# Side-chain substitutions in a nanobody against a bacterial thioredoxin family protein

The target, a bacterial thioredoxin family protein: MSIFNLKKEKSTEKKSTGENVSENINKSNSTSCLSIKILGSGCDKCDDLKNNTDEAIKELNINATVEHVEDLVEIVKYGVMSSPALVVNEKVVSLGRVLKKQEVEEILKKYI

The starting binder, a nanobody of 112 residues: EVQLVESGGGLVQAGGSLRLSCVASGISIANAQLAWYRQPPGNERDWVATIDILMILYADSVKGRFTVSRDNAKNTLYLQMNSLEPEDTATYYCWDDDLEIWGQGTLVTVSS

The predicted pose of the binder on its target:
């Protein structure tokens, strides 16, 4: 696994789409749906992260869609070369690590 | 050989403060994913806080009272604990997620 491309600032990540949209979620908690993506292809760690994420969603009882993105072309659009990566509402929140359920919960609580 | 060594535990009265240290040897902590856990007497280890290059996360029970920091020059992870409560009594452990290693623990006792 290589996190080289993110830390070395290859200057190729023109993916600064980083709108901070988290501020609106609190008022729409009954109808809001978080968009969660796990980025990574052919990876046991990707599955572990997805399972931990699913458990966190269930425990928090939140409305979220979870997508496992395995297509390399789609993954590169996020400017991420380390897998697995966790993306919440189009913002990358974790790179190259398998977050535990409790860690995922604390991240997701910021959106509810 | 890689080691994490915690220190700074002791007896403190409720409302007091204590700073724990976790000194790493054999590895650099600068970009590591590190965590603090605690084990209350007779219970399982509980997650306290996580630090990596993207974020610092805290369990709800310690938010606003505990602060994690690192000093790369001393290769040391800190846990500043303020407004301590008897429920904070536990053995505190440092954890490196990449290497999956624990420190030996340092005991914190908070008297009422």

Numbering runs sequentially along each chain and follows no antibody scheme. Nothing here has been assayed: all structures and effects on binding are model predictions.

The site on the target comprises a strand (V92 to L95), a loop (R97 to K100) and a helix (Q102, E103, E106, I107, K109 and K110). The binder meets it with all three CDRs and part of its framework. Each mutant is compared with the current lead, initially the starting binder.

## Y58->R

After Y58->R, the predicted affinity for the target is lower. The binder's Y58, in CDR2, only grazes target E106. Arginine could in principle pair with that acid, but the mutant has no reliable placement, and so marginal a contact does little to explain why.

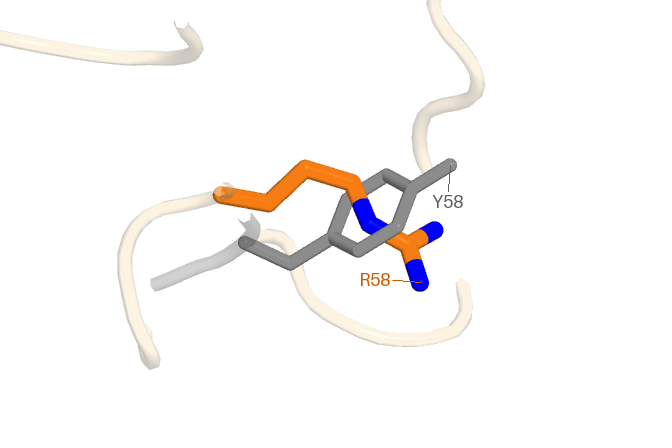
Y58->R, with the old side chain in gray and the new in orange; target residues, blue in these close-ups, are too distant to appear. In every panel, a dashed line is a polar contact in that particular model; the text counts only contacts that most of the models share.

## L57->K

The computed effect of L57->K on binding is negative. This CDR2 leucine rests against E103 and I107 of the target helix, and with lysine the pose becomes uncertain. Despite the nearby acid, a charged tip probably suits the nonpolar I107 poorly.

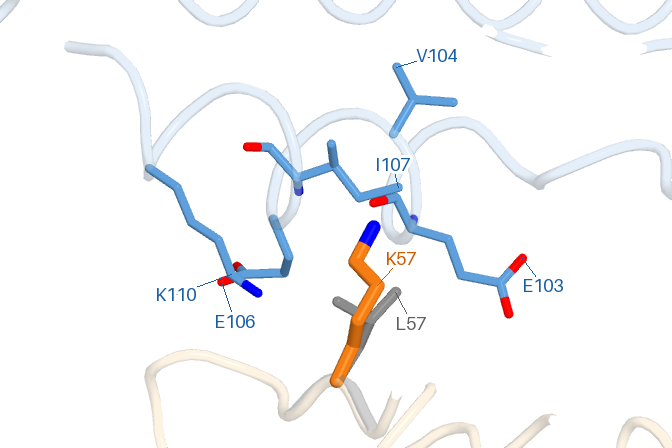
L57->K, overlaid on the earlier pose, with target E103, V104, E106, I107 and K110.

## L54->A

For complex formation, the modelled consequence of L54->A is a loss. L54, in CDR2, lies against S94 and L95 of the target strand. The alanine mutant has no well-defined pose, perhaps because a methyl group cannot reach that surface.

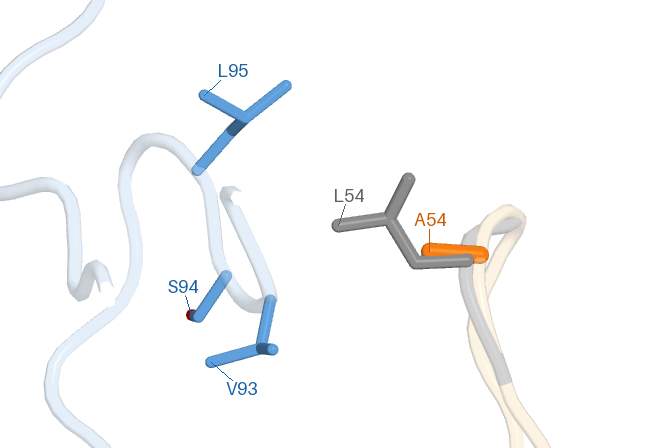
L54->A, overlaid on the earlier pose, with target V93, S94 and L95.

## M55->T

After M55->T, affinity is expected to be lower. The CDR2 methionine touches target I107, whereas the threonine mutant cannot be placed with confidence. A short, partly polar side chain is probably a poor replacement for that hydrophobic contact.

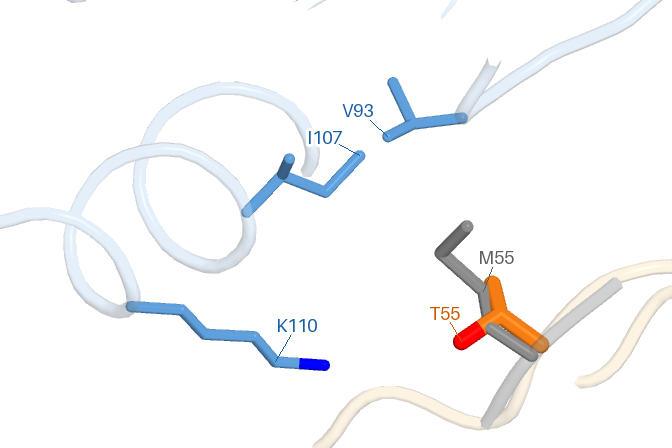
M55->T, overlaid on the earlier pose, with target V93, I107 and K110.

## L57->F

The predicted effect of L57->F is negative. Phenylalanine keeps the hydrophobic character of the leucine beside target E103 and I107, yet no dependable pose emerges. This suggests that shape matters here as well as polarity.

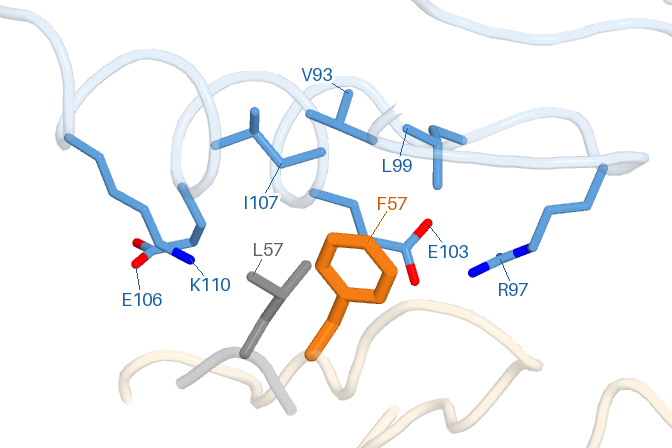
L57->F, with target V93, R97, L99, E103, E106, I107 and K110.

## Y58->W

Y58->W brings a computed loss in complex formation. Like arginine, tryptophan leaves the binding mode unresolved. The tyrosine's faint contact with target E106 hardly accounts for this; it may instead support the nanobody's own structure.

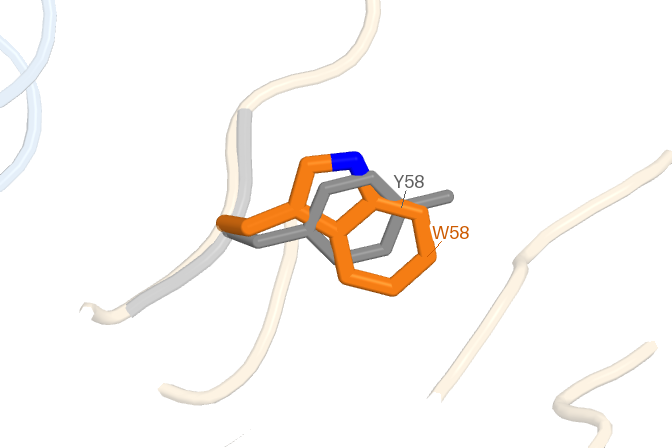
Y58->W, overlaid on the earlier pose, with no target residue near enough to draw.

## T50->I

After T50->I, the modelled affinity is lower. T50, in CDR2, both touches target E103 and hydrogen-bonds to it. Isoleucine is also beta-branched but lacks the hydroxyl, which plausibly explains why the mutant finds no settled pose.

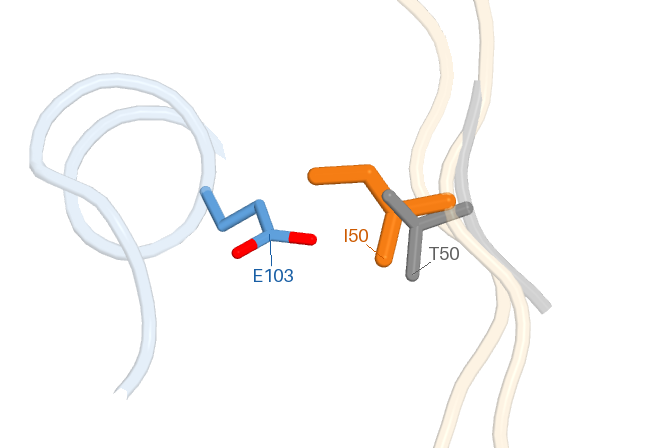
T50->I, overlaid on the earlier pose, with target E103.

## I53->F

The expected effect of I53->F on binding is negative. This CDR2 isoleucine has no persistent contact with the target, yet phenylalanine leaves the complex poorly defined. The contacts offer no explanation.

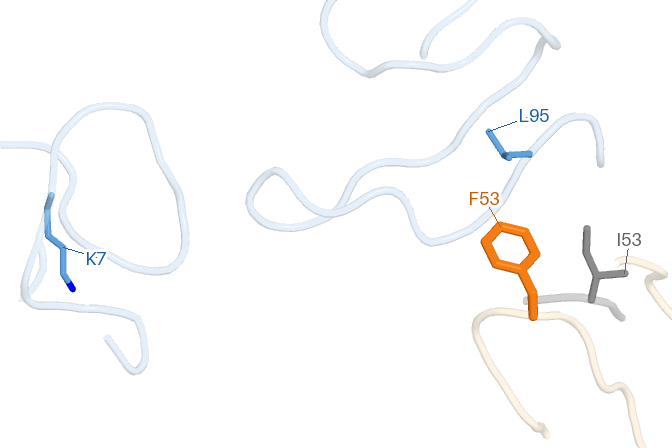
I53->F, with target K7 and L95.

## T50->Y

The predicted consequence of T50->Y for complex formation is a loss, and the pose is again uncertain. Tyrosine has a hydroxyl but carries it much farther from the backbone. Threonine's bond to target E103 seems to need a small side chain as well as a donor.

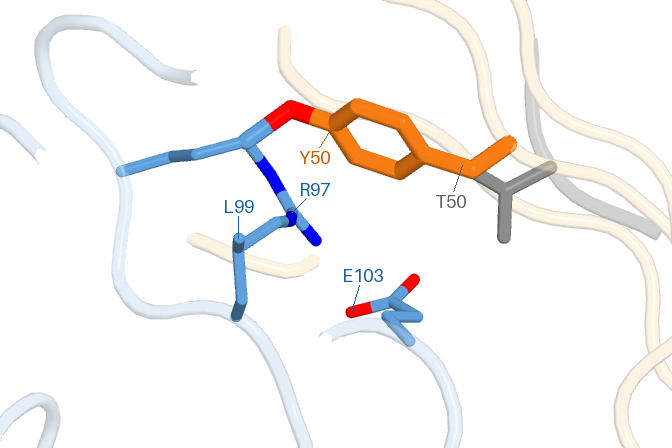
T50->Y, with target R97, L99 and E103.

## L54->M

After L54->M, the predicted affinity is higher. Methionine keeps leucine's contacts with target S94 and L95 and adds V93, probably because its longer, flexible chain can follow the strand.

Elsewhere, the binder's Q33 moves its hydrogen bond from target R97 to the backbone of target L95, and the binder's D97 now lies against target R97 in a salt bridge. This mutant becomes the current lead.

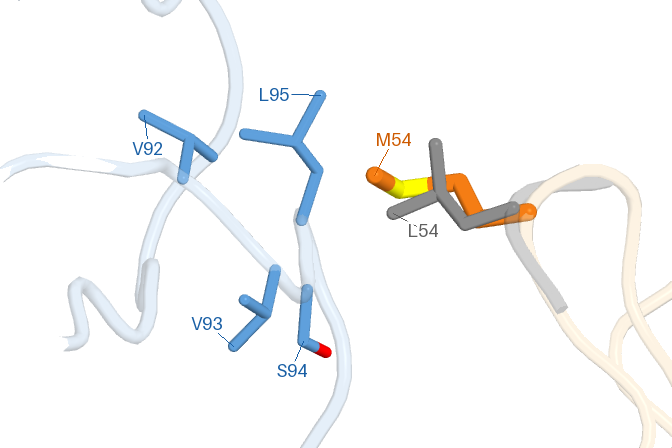
L54->M, with target V92, V93, S94 and L95.

## D97->W

The computed effect of D97->W on binding is strongly negative. The binder's D97, in CDR3, pairs with the target's R97, and the tryptophan mutant has no trustworthy pose. A bulky neutral ring cannot form that salt bridge and probably fits this basic loop badly.

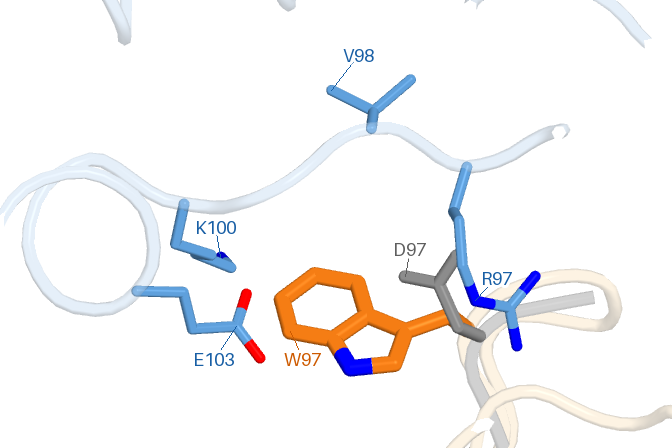
Binder D97->W, with target R97, V98, K100 and E103.

## Q33->Y

For complex formation, Q33->Y brings a large predicted gain. The CDR1 glutamine touches target R97 and hydrogen-bonds to the backbone of L95. Tyrosine gives up that bond but keeps the R97 contact, while also touching and hydrogen-bonding to target E103. Its ring and hydroxyl seem well suited to bridging loop and helix.

The binder's N31 gains a backbone hydrogen bond to target R97. In CDR3, D97 leaves target R97 for a salt bridge with K100, and D98 pairs with R97 instead. The current lead now carries Q33->Y/L54->M.

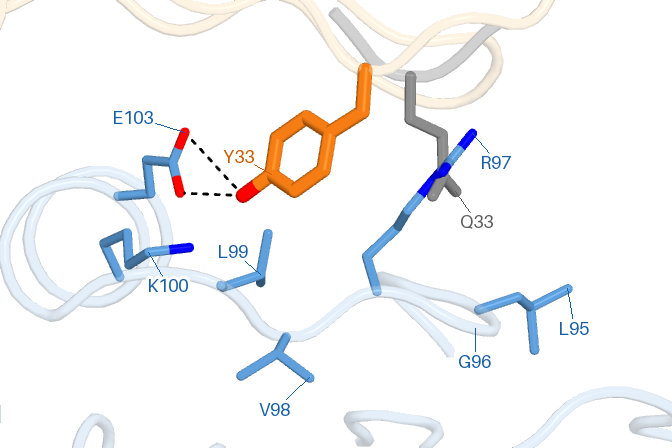
Q33->Y, with target L95, G96, R97, V98, L99, K100 and E103.

## L57->N

After L57->N, the modelled affinity is much lower, and no convincing pose remains. Asparagine resembles leucine in outline but presents a polar amide to target E103 and I107. Together with lysine and phenylalanine, it suggests a need for a nonpolar side chain of leucine's size.

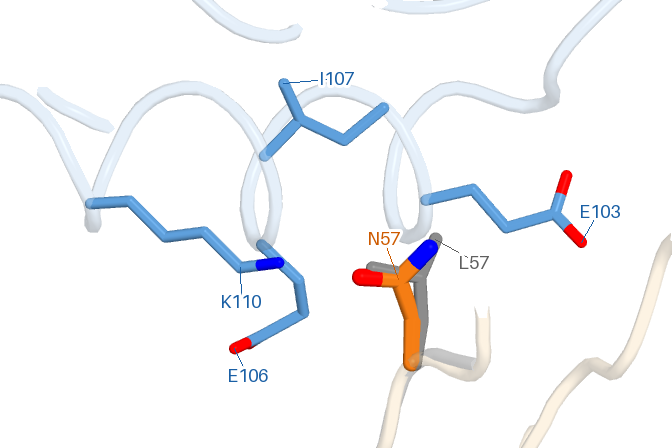
L57->N, overlaid on the earlier pose, with target E103, E106, I107 and K110.

## M54->G

The expected effect of M54->G on binding is negative. Methionine covers target V93, S94 and L95, whereas glycine makes no lasting contact. As with alanine, the likely problem is too little side chain to reach the strand.

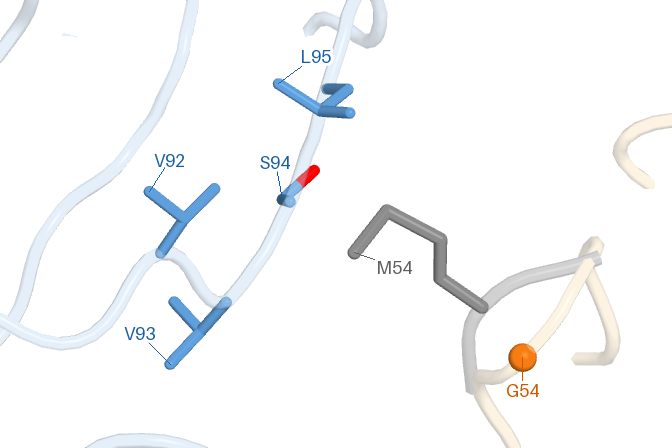
M54->G, with target V92, V93, S94 and L95.

## M55->F

The computed consequence of M55->F for complex formation is a gain. In the current lead, M55 rests against target L99. Phenylalanine keeps that contact and adds S94, so a broad hydrophobic ring appears to fill the space between strand and loop better.

The binder's Y33 also reaches target L99, although its K63 comes close to the like-charged target K109. The current lead becomes Q33->Y/L54->M/M55->F.

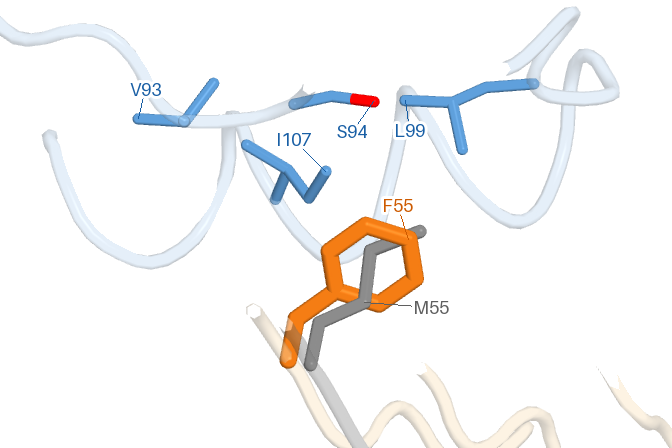
M55->F, with target V93, S94, L99 and I107.

## I53->D

After I53->D, the predicted affinity is about the same. Neither residue contacts the target consistently, which may be why the charge is tolerated, though it leaves the phenylalanine result unexplained. The current lead keeps isoleucine.

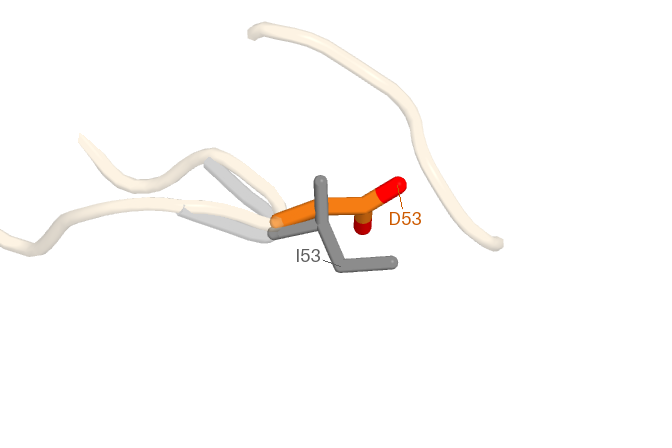
I53->D, with no target residue near enough to draw.

## M54->L

The modelled effect of M54->L on binding is negative. Methionine now spans target V92 through L95, while leucine touches only S94 and L95. This reversion supports the inference that methionine's advantage is its reach.

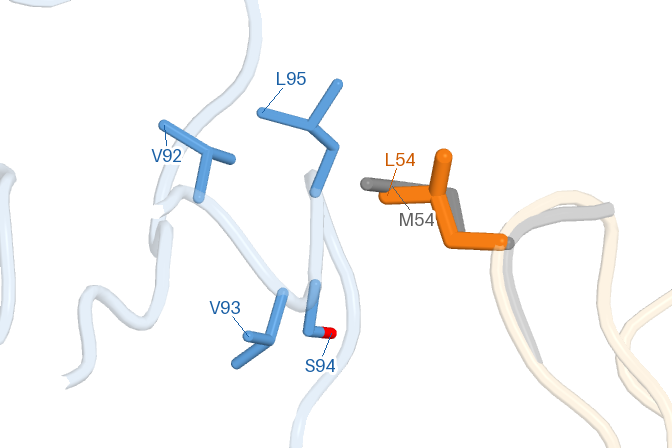
M54->L, with target V92, V93, S94 and L95.

## T50->I in the Y33/M54/F55 background

In this background, T50->I brings a large predicted loss in complex formation, with no reliable pose. The binder's Y33 evidently offers too little to make up for it, despite its own bond to target E103, so threonine's hydroxyl still appears to be needed.

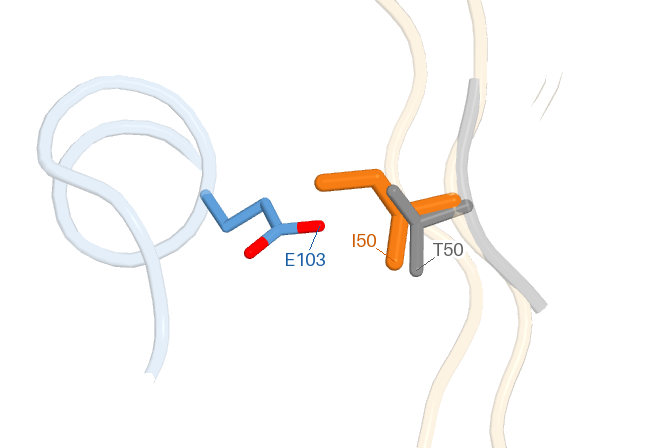
T50->I, overlaid on the earlier pose, with target E103.

## What the target wants from a binder

The best design overall carries Q33->Y/L54->M/M55->F. It is predicted to bind far better than the starting binder, with a confidently modelled interface.

Its sequence: EVQLVESGGGLVQAGGSLRLSCVASGISIANAYLAWYRQPPGNERDWVATIDIMFILYADSVKGRFTVSRDNAKNTLYLQMNSLEPEDTATYYCWDDDLEIWGQGTLVTVSS

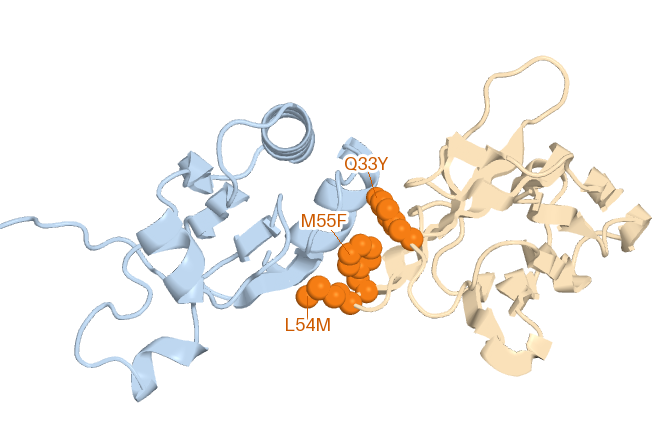
The final complex, with the target in pale blue, the binder in pale orange and the substituted side chains as orange spheres.

The predictions favor hydrophobic CDR2 side chains of particular shapes: a long methionine at binder position 54 along target V92 to L95, phenylalanine at 55 against S94 and L99, and leucine at 57 against E103, E106 and I107. They also favor two hydroxyls directed at target E103, from the binder's small T50 and from Y33, whose ring meets target R97 and L99.

The target's basic loop is matched by acids: binder D52 and D98 pair with target R97, and binder D97 with K100. In the framework, W47 lies against the target helix, while D60 and K63 pair with target K109 and E106, respectively, though each is also near a like charge. Of these, only D97 is probed by substitution.

The predictions argue against shortening binder positions 54 or 55, putting a charged, polar or aromatic residue at 57, removing the hydroxyl or adding bulk at 50, and exchanging the acid at 97 for a large ring. They also favor keeping Y58 and avoiding phenylalanine at 53, although these positions make little or no contact with the target.